Editing a nanobody against a Bacteroidota MetA-pathway of phenol degradation protein

The surface covered by this nanobody was a stretch of strands and their connecting loops, where tyrosine and phenylalanine rings lay among polar and charged side chains. It belonged to a Bacteroidota protein annotated as MetA-pathway of phenol degradation.

Target sequence: MNYFNRVLLGTALFMSVLSAKAQETTTPVTKNPPIFMETFAGDRALAYQMIINKKLQSVPKLGFFGVTNIQPEWGEPKMNDYMLQGNITYSIIRGIDLSGGFIWNPIDGIRPSAGVIFSYGNQDLLAVVNPRVDLSKNANFDALALIEYKPKLTGKLNIYTRLQGLYTHNLGYDFHTRSYIMLRAGLTYKDITFGAAANLDWYGPMKTNQNNFGGFVAVNLF

Starting nanobody: QVQLVESGGGLVQAGGSLRLSCAASGFTSNKRIIWWYRQAPGKEREWVAAIFILDGSTWYADSVKGRFTISRDNAKNTVYLQMNSLKPEDTAVYYCNVVNLLPGSSIRDYWGQGTQVTVSA

The predicted pose of the binder on its target:
Amino acid sequence: MNYFNRVLLGTALFMSVLSAKAQETTTPVTKNPPIFMETFAGDRALAYQMIINKKLQSVPKLGFFGVTNIQPEWGEPKMNDYMLQGNITYSIIRGIDLSGGFIWNPIDGIRPSAGVIFSYGNQDLLAVVNPRVDLSKNANFDALALIEYKPKLTGKLNIYTRLQGLYTHNLGYDFHTRSYIMLRAGLTYKDITFGAAANLDWYGPMKTNQNNFGGFVAVNLF
Amino acid sequence: QVQLVESGGGLVQAGGSLRLSCAASGFTSNKRIIWWYRQAPGKEREWVAAIFILDGSTWYADSVKGRFTISRDNAKNTVYLQMNSLKPEDTAVYYCNVVNLLPGSSIRDYWGQGTQVTVSA
């Protein structure tokens, strides 16, 4: 097992322990996060992301997790970097959800996928680790982790920081496909967040680096 | 829609050369790997050479290193395999394969029909 995989497994184990420890207390009412919409204008690309993560009020163990990603690169004649995913989620215990659904892009069509979401949050912090796999012939394995830290600065103003990482390995071809680190730092005023952004990407078996540096604006709705 | 067409196979004497082409259409991302594979009768399909379209990086199986060269012509959406110093053990059907490395960790691969290479002693 290489060094990067050891770090990912250690992080997943740590987050699992934190999730289990949080569940030794009381069972609080789960509040749905707002719909997250971000635009990131950088030197290489314009990027848009929308995240929906909602639990059903009448059946709180069931939820929906959806992501839209669009990343047109400046000077590229065709929009070729977008995807949509939609997943049903089922809460096993607080902080651990199963997920199943589909991933769509216009080139490859719809592919089924399944995963587990380990999460912990309080008023200032969100931490998520999300291993998943495509349920297809040449399956990818993904390991996603993120930490979002939003301490209050004043009554209506929060500092906003986010660290997000992904490692993807294709199980059929047995090679690294994509890794990234996404960094966000800024301020949240009410439902609007803005600041500086960096995306560091590594593609393919040779881990070819492509970066995107710029600014972002995000809104939280509902 | 994606289409892959191999061409350039044929019969050649040992020590000769051939140039295979893989014409690929319908792809909209430069984040893709193009592989050449080969399959001899009664044997498993094996990879031979690959190129990553994004940066032009190449790699080769040990059995062909120094004899085969993979290259690209992005204007024509075509990848070439220049095969020099051919040996009878290079006799096989040669396939091109394209693997997309799309955002969001999805991979889809595509295969051509293949082109026969026969190397006579």
């Amino acid at each position: 097992m290489n060094y990067f995989n050891r770090v990912l497994l250690g992080t997943a184990l740590f987050m699992s322990v934190l999730s289990a420890k949080a569940q030794e207390t009381t069972t609080p009412v789960t509040k749905n996060p707002p719909i997250f919409m971000e635009t990131f204008a950088g030197d290489r690309a314009l990027a848009y992301q929308m995240i929906i993560n909602k639990k059903l009020q009448s059946v709180p163990k069931l939820g929906f997790f959806g992501v839209t990603n669009i990343q047109p690169e400046w000077g590229e004649p065709k929009m070729n970097d977008y995807m949509l995913q939609g997943n049903i989620t089922y809460s096993i215990i607080r902080g651990i959800d199963l997920s199943g659904g589909f991933i769509w892009n216009p080139i490859d069509g719809i592919r089924p996928s399944a995963g587990v979401i380990f999460s912990y949050g309080n008023q200032d912090l969100l931490a998520v680790v999300n291993p998943r796999v495509d349920l297809s012939k040449n399956a990818n394995f993904d390991a996603l982790a993120l930490i979002e830290y939003k301490p209050k600065l004043t009554g209506k103003l929060n500092i906003y920081t986010r660290l997000q990482g992904l490692y993807t390995h294709n199980l059929g071809y047995d090679f690294h496909t994509r890794s990234y680190i996404m960094l966000r730092a800024g301020l949240t005023y009410k439902d609007i967040t803005f600041g500086a952004a960096a995306n560091l990407d590594w593609y393919g078996p040779m881990k070819t680096n492509q970066n995107n540096f710029g600014g972002f604006v995000a809104v939280n709705l509902f | 829609q994606v289409q892959l067409v191999e061409s350039g196979g044929g019969l050649v004497q040992a020590g000769g050369s051939l140039r295979l082409s893989c014409a690929a259409s319908g792809f909209t991302s430069n984040k893709r790997i193009i592989w050449w594979y080969r399959q001899a009768p009664g044997k498993e399909r094996e990879w031979v050479a690959a190129i990553f379209i994004l940066d032009g990086s190449t790699w080769y199986a040990d059995s062909v290193k120094g004899r085969f060269t993979i290259s690209r012509d992005n204007a024509k959406n075509t990848v070439y395999l220049q095969m020099n110093s051919l040996k009878p053990e290079d006799t096989a059907v040669y396939y091109c394969n394209v693997v997309n490395l799309l955002p969001g960790s999805s991979i889809r691969d595509y295969w051509g029909q293949g082109t026969q290479v026969t190397v006579s002693a």

All structures and outcomes here came from computation, not experiment. Residues were numbered sequentially along each chain, without an antibody scheme.

In the starting model, binder CDR1 supplied a salt bridge from K31 to target E73, CDR2 rested on target Y203 and T208, and CDR3 spanned target D81, R111, Y173 and F175. Each round edited the best design so far, called the parent sequence.

Round 1. In the computational screen, N30->S + P103->I was predicted to strengthen binding. Binder position 30, in CDR1, had no stable contact before or after. In CDR3, I103 kept the proline's contacts with target D81 and R178, reached N69 and M83, and added backbone hydrogen bonds to target D81 and N105. Binder G104 also bonded to N105. Replacing proline frees a backbone NH and permits new loop shapes, which may have helped. Both edits were carried forward.

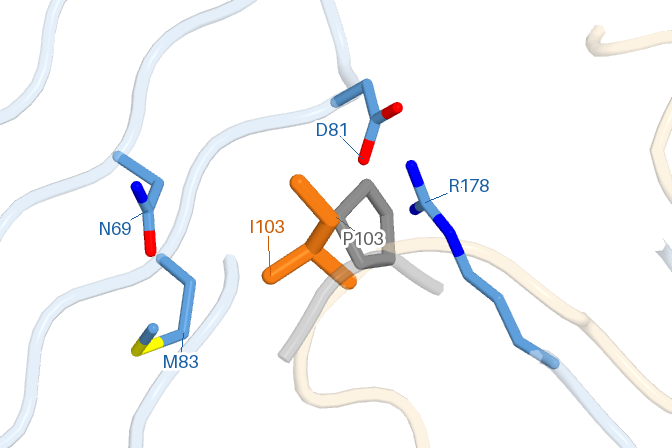
P103->I near target N69, D81, M83 and R178, with the old side chain gray, the new one orange and target residues blue. Here and below, any dashes link polar atoms that lie close in one sampled model; some don't hold up in repeat predictions, and the text doesn't count them.

Round 2. Engineered into the parent sequence, F52->Y + V99->W + S105->H loosened predicted binding. In CDR2, residue 52 left target Y203 and T208 for Q210. In CDR3, W99 reached more of the target, but H105 gave up serine's hydrogen bonds to target N105 and D108. The binder shifted, perhaps to accommodate the larger side chains, and its I103 lost target M83. The edits were dropped.

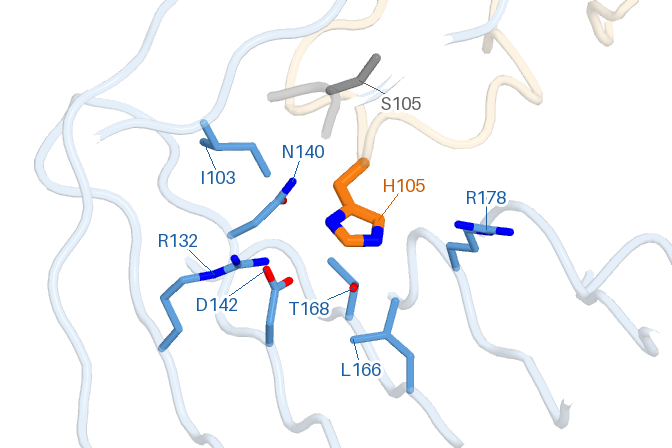
S105->H beside target I103, N140, D142 and L166.

Round 3. F52->M + S57->A + D109->I was likely a large setback, by prediction. Binder M52 only grazed target T208, and CDR2 position 57 remained out of contact. In CDR3, I109 traded a salt bridge to target K137 and a hydrogen bond to Y173 for packing against Y173 and F175. Lost contacts from binder residues 103 and 104 to target M83 and N105 may have mattered more than that trade. The parent sequence stood.

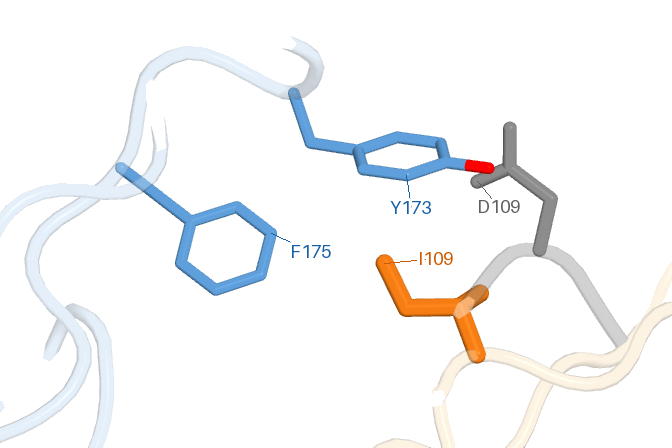
D109->I near target Y173 and F175, with the old binder laid onto the new pose.

Round 4. The F52->Y + S105->D change badly hurt modelled binding and was discarded. Binder F52 had rested on target Y203 and T208, and S105 had hydrogen-bonded to target D108. An aspartate there might repel D108, but the variant could not be placed reliably enough to check.

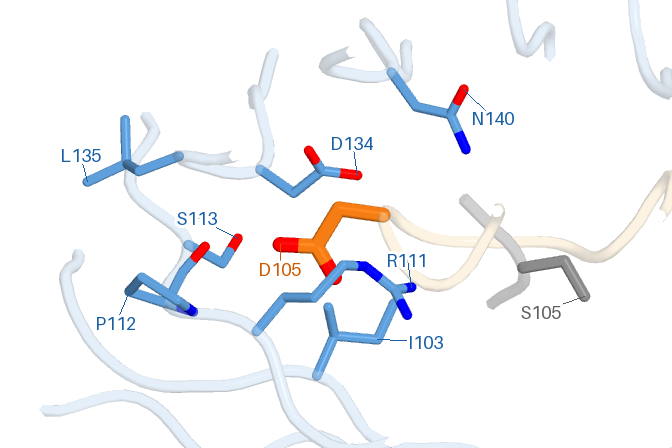
S105->D near target R111, D134 and N140, with the variant laid onto the earlier design's pose.

Round 5. Against the parent sequence, L54->V + V99->T + I103->V was predicted to give a far poorer binder. The original side chains had touched target Q210, F175 and the patch around M83, respectively. Shortening two and making the other polar might have weakened that packing, although no trustworthy arrangement emerged. None was kept.

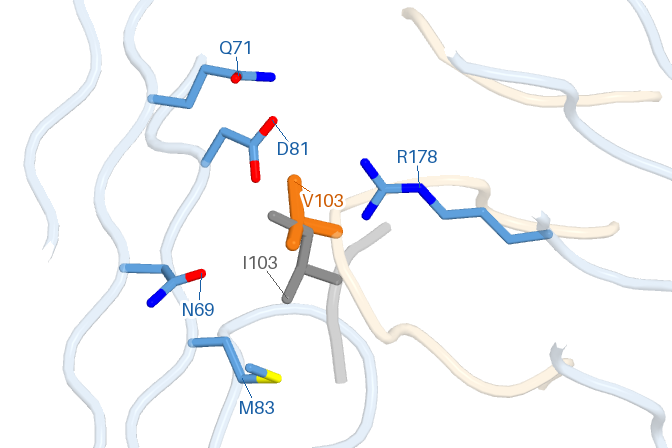
I103->V beside target N69, D81, M83 and R178.

Round 6. Basically, I103->P + I107->V pushed computed binding downward, and both edits were dropped. Proline lost target N69 and M83 and the backbone bonds to D81 and N105, plausibly undoing the earlier gain. Binder residue 107, also in CDR3, moved off target Y173 and F175 toward N140 and T177, so the cost could not be assigned to either edit alone.

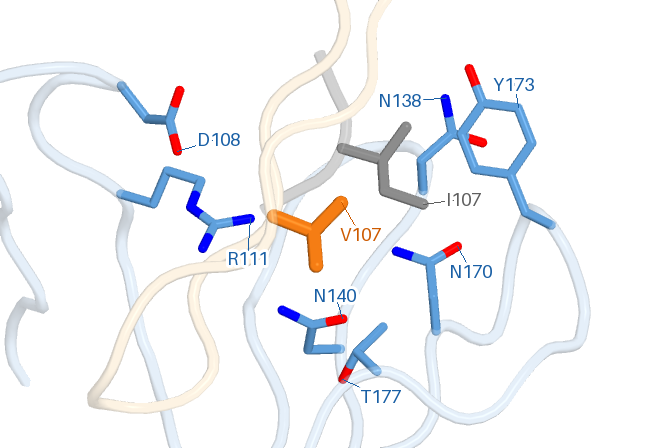
I107->V among target R111, N140, N170, Y173 and T177.

Round 7. In the screen, L102->P + S106->K + I107->F was predicted to weaken binding greatly. Binder L102 had lain against target N80 and D81, S106 against target R111, and I107 against target Y173 and F175. Proline might have distorted CDR3, or lysine repelled R111, but the new contacts were too uncertain to tell. The parent sequence remained.

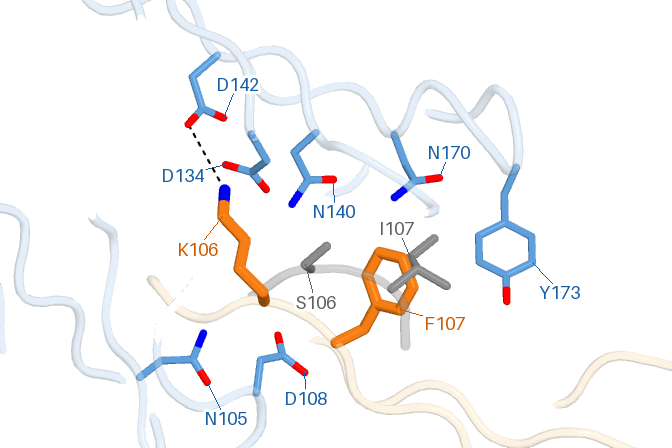
S106->K + I107->F near target D108, D134, N170 and Y173.

Round 8. Built into the parent sequence, F52->W + L54->H + N100->K sharply loosened predicted binding and was set aside. The two CDR2 positions had covered target Y203, T208 and Q210, while N100 in CDR3 had touched target I107. Crowding by the larger replacements was possible, but no dependable model of the complex showed it.

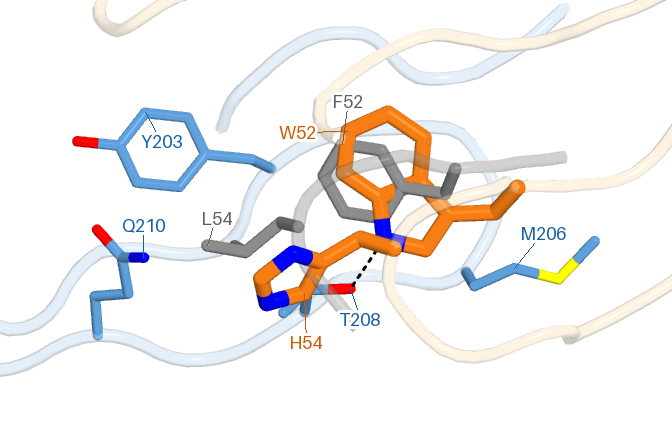
F52->W + L54->H beside target Y203, M206, T208 and Q210.

Round 9. I107->L + Y110->P was likely a wash for predicted binding, and was not adopted. Binder L107 kept target Y173 but lost N138, N170 and F175, while CDR3 position 110 had no lasting contact either way. Binder D109 also lost its salt bridge to target K137, suggesting that neither this bridge nor isoleucine's broad packing was essential.

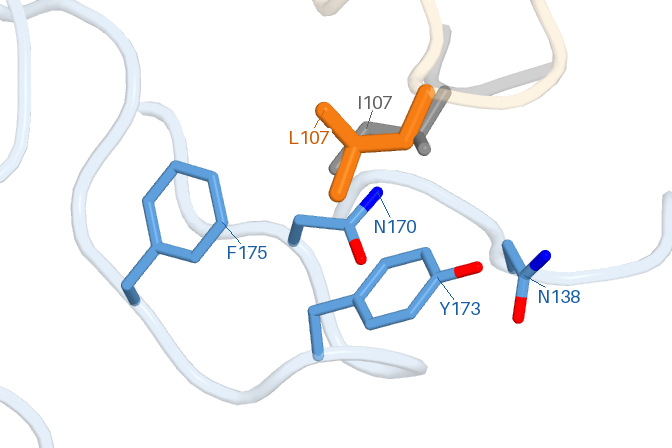
I107->L near target N138, N170, Y173 and F175.

Round 10. The N100->R + Y110->N change hurt computed binding. Binder N100 had sat against target I107, whereas arginine merely brushed it and target D108, forming no salt bridge despite the opposite charge. Binder position 110 stayed unengaged. The nanobody shifted and lost contacts with target M83, T177 and Q210, a possible source of the penalty. Neither edit was kept.

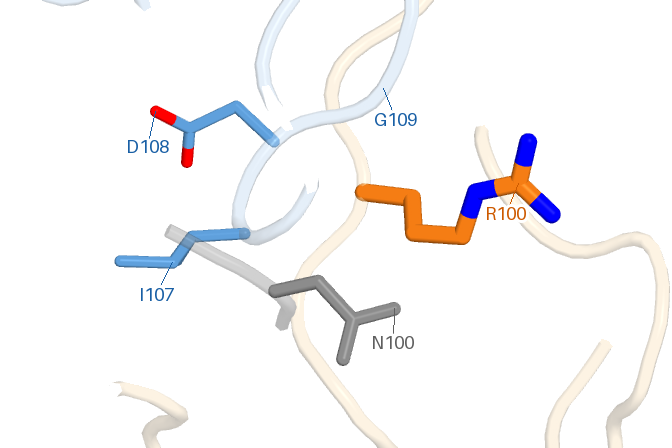
N100->R near target I107, D108 and G109, with the old binder laid onto the new pose.

Round 11. Against the parent sequence, F52->L + L102->G + I107->G was predicted to yield a better binder. Binder L52 retained target T208, while L54 took over Y203. Both glycines surrendered side-chain packing, but G107 gained a backbone hydrogen bond to target D134, and binder N100 and S106 settled against target D108. Glycine's flexibility may have let CDR3 follow this polar surface more closely. All three edits were carried forward.

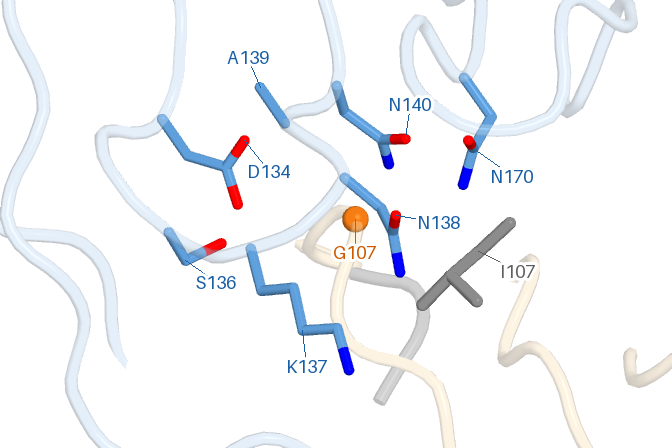
I107->G beside target D134, K137, N138 and N170.

Round 12. Basically, S57->D + G104->A + G107->N pushed predicted binding steeply downward and was discarded. Binder S57 had only skimmed target T208, but the backbone of G104 had bonded to target N105 and R111, and that of G107 to target D134. Adding side chains might have disturbed these bonds, although the variant's placement was unresolved.

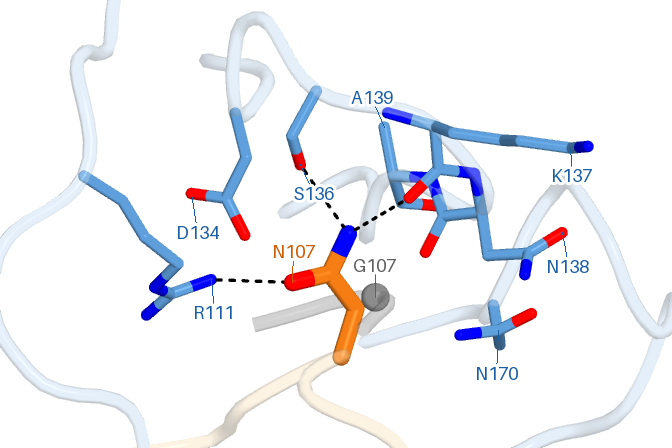
G107->N near target R111, D134, N138 and N170.

Round 13. In the screen, L52->F + N97->V + D109->M was predicted to strengthen binding. Binder F52 regained target Y203, and CDR3 position 97 lost a marginal contact with target Y173. Binder M109 exchanged hydrogen bonds to target N138 and Y173 for packing across Y173 and F175. Flexible methionine may have suited these rings, but isoleucine had touched both in round 3, so that contact alone could not explain the gain. Elsewhere, binder S30 gained hydrogen bonds to target E76. All three edits entered the parent sequence.

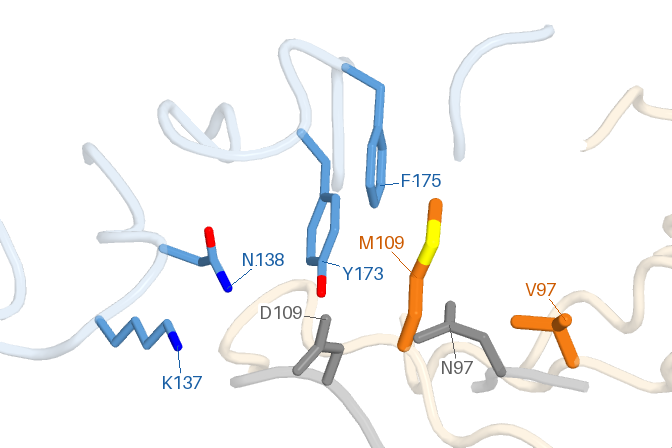
D109->M + N97->V near target K137, N138, Y173 and F175.

Round 14. The S30->N + N100->G + I103->P change was about neutral for modelled binding and was not adopted. Binder N30 bonded to target E73 instead of E76, and G100 lost target I107 and D108. This time P103 kept target M83 and a backbone bond to N105, suggesting that these contacts mattered more than isoleucine itself.

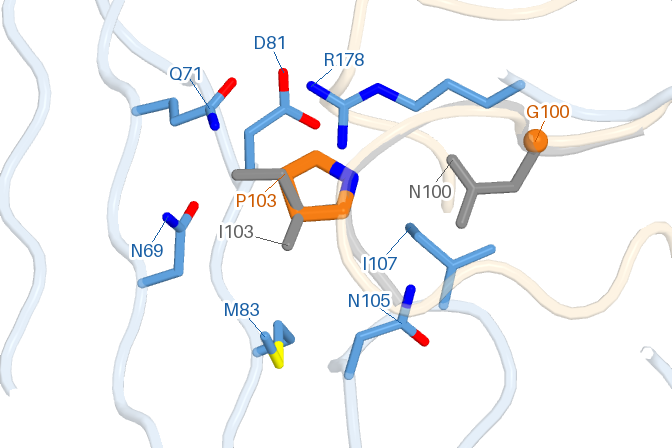
I103->P + N100->G beside target Q71, D81, M83, N105 and I107.

The best design came from round 13, with a confidently modelled interface and far better predicted binding than the start.

Final sequence: QVQLVESGGGLVQAGGSLRLSCAASGFTSSKRIIWWYRQAPGKEREWVAAIFILDGSTWYADSVKGRFTISRDNAKNTVYLQMNSLKPEDTAVYYCVVVNLGIGSSGRMYWGQGTQVTVSA

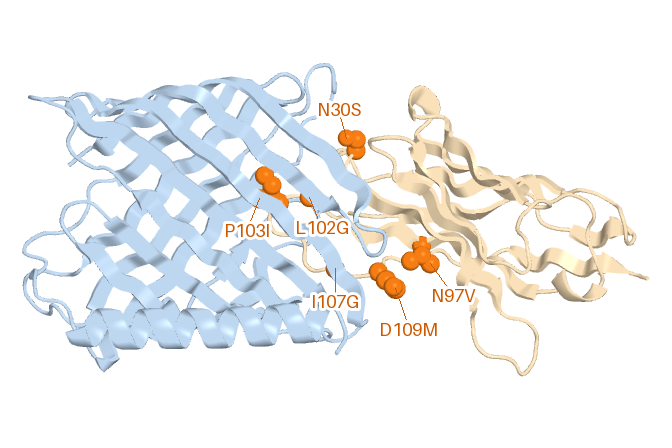
The final complex, with the target pale blue, the binder pale orange and side chains that differ from the start as orange spheres.

The predictions favored a CDR3 that combined nonpolar packing with backbone hydrogen bonds. This meant a nonpolar binder residue 103 reaching target M83, glycine at 104 bonding to target N105 and R111, serines at 105 and 106, and glycines at 102 and 107. Hydrophobic binder residues F52, V99, L101 and M109 covered target Y173, F175 and Y203, while polar S30 and basic K31 met the target's acidic E76, E73 and D81. Combinations to avoid included those placing bulk or charge at binder 105 or 106, long basic side chains at 100, or tyrosine or tryptophan at 52, and those that pulled residue 103 off target M83. Because edits always came in groups, each single-position preference remained an inference.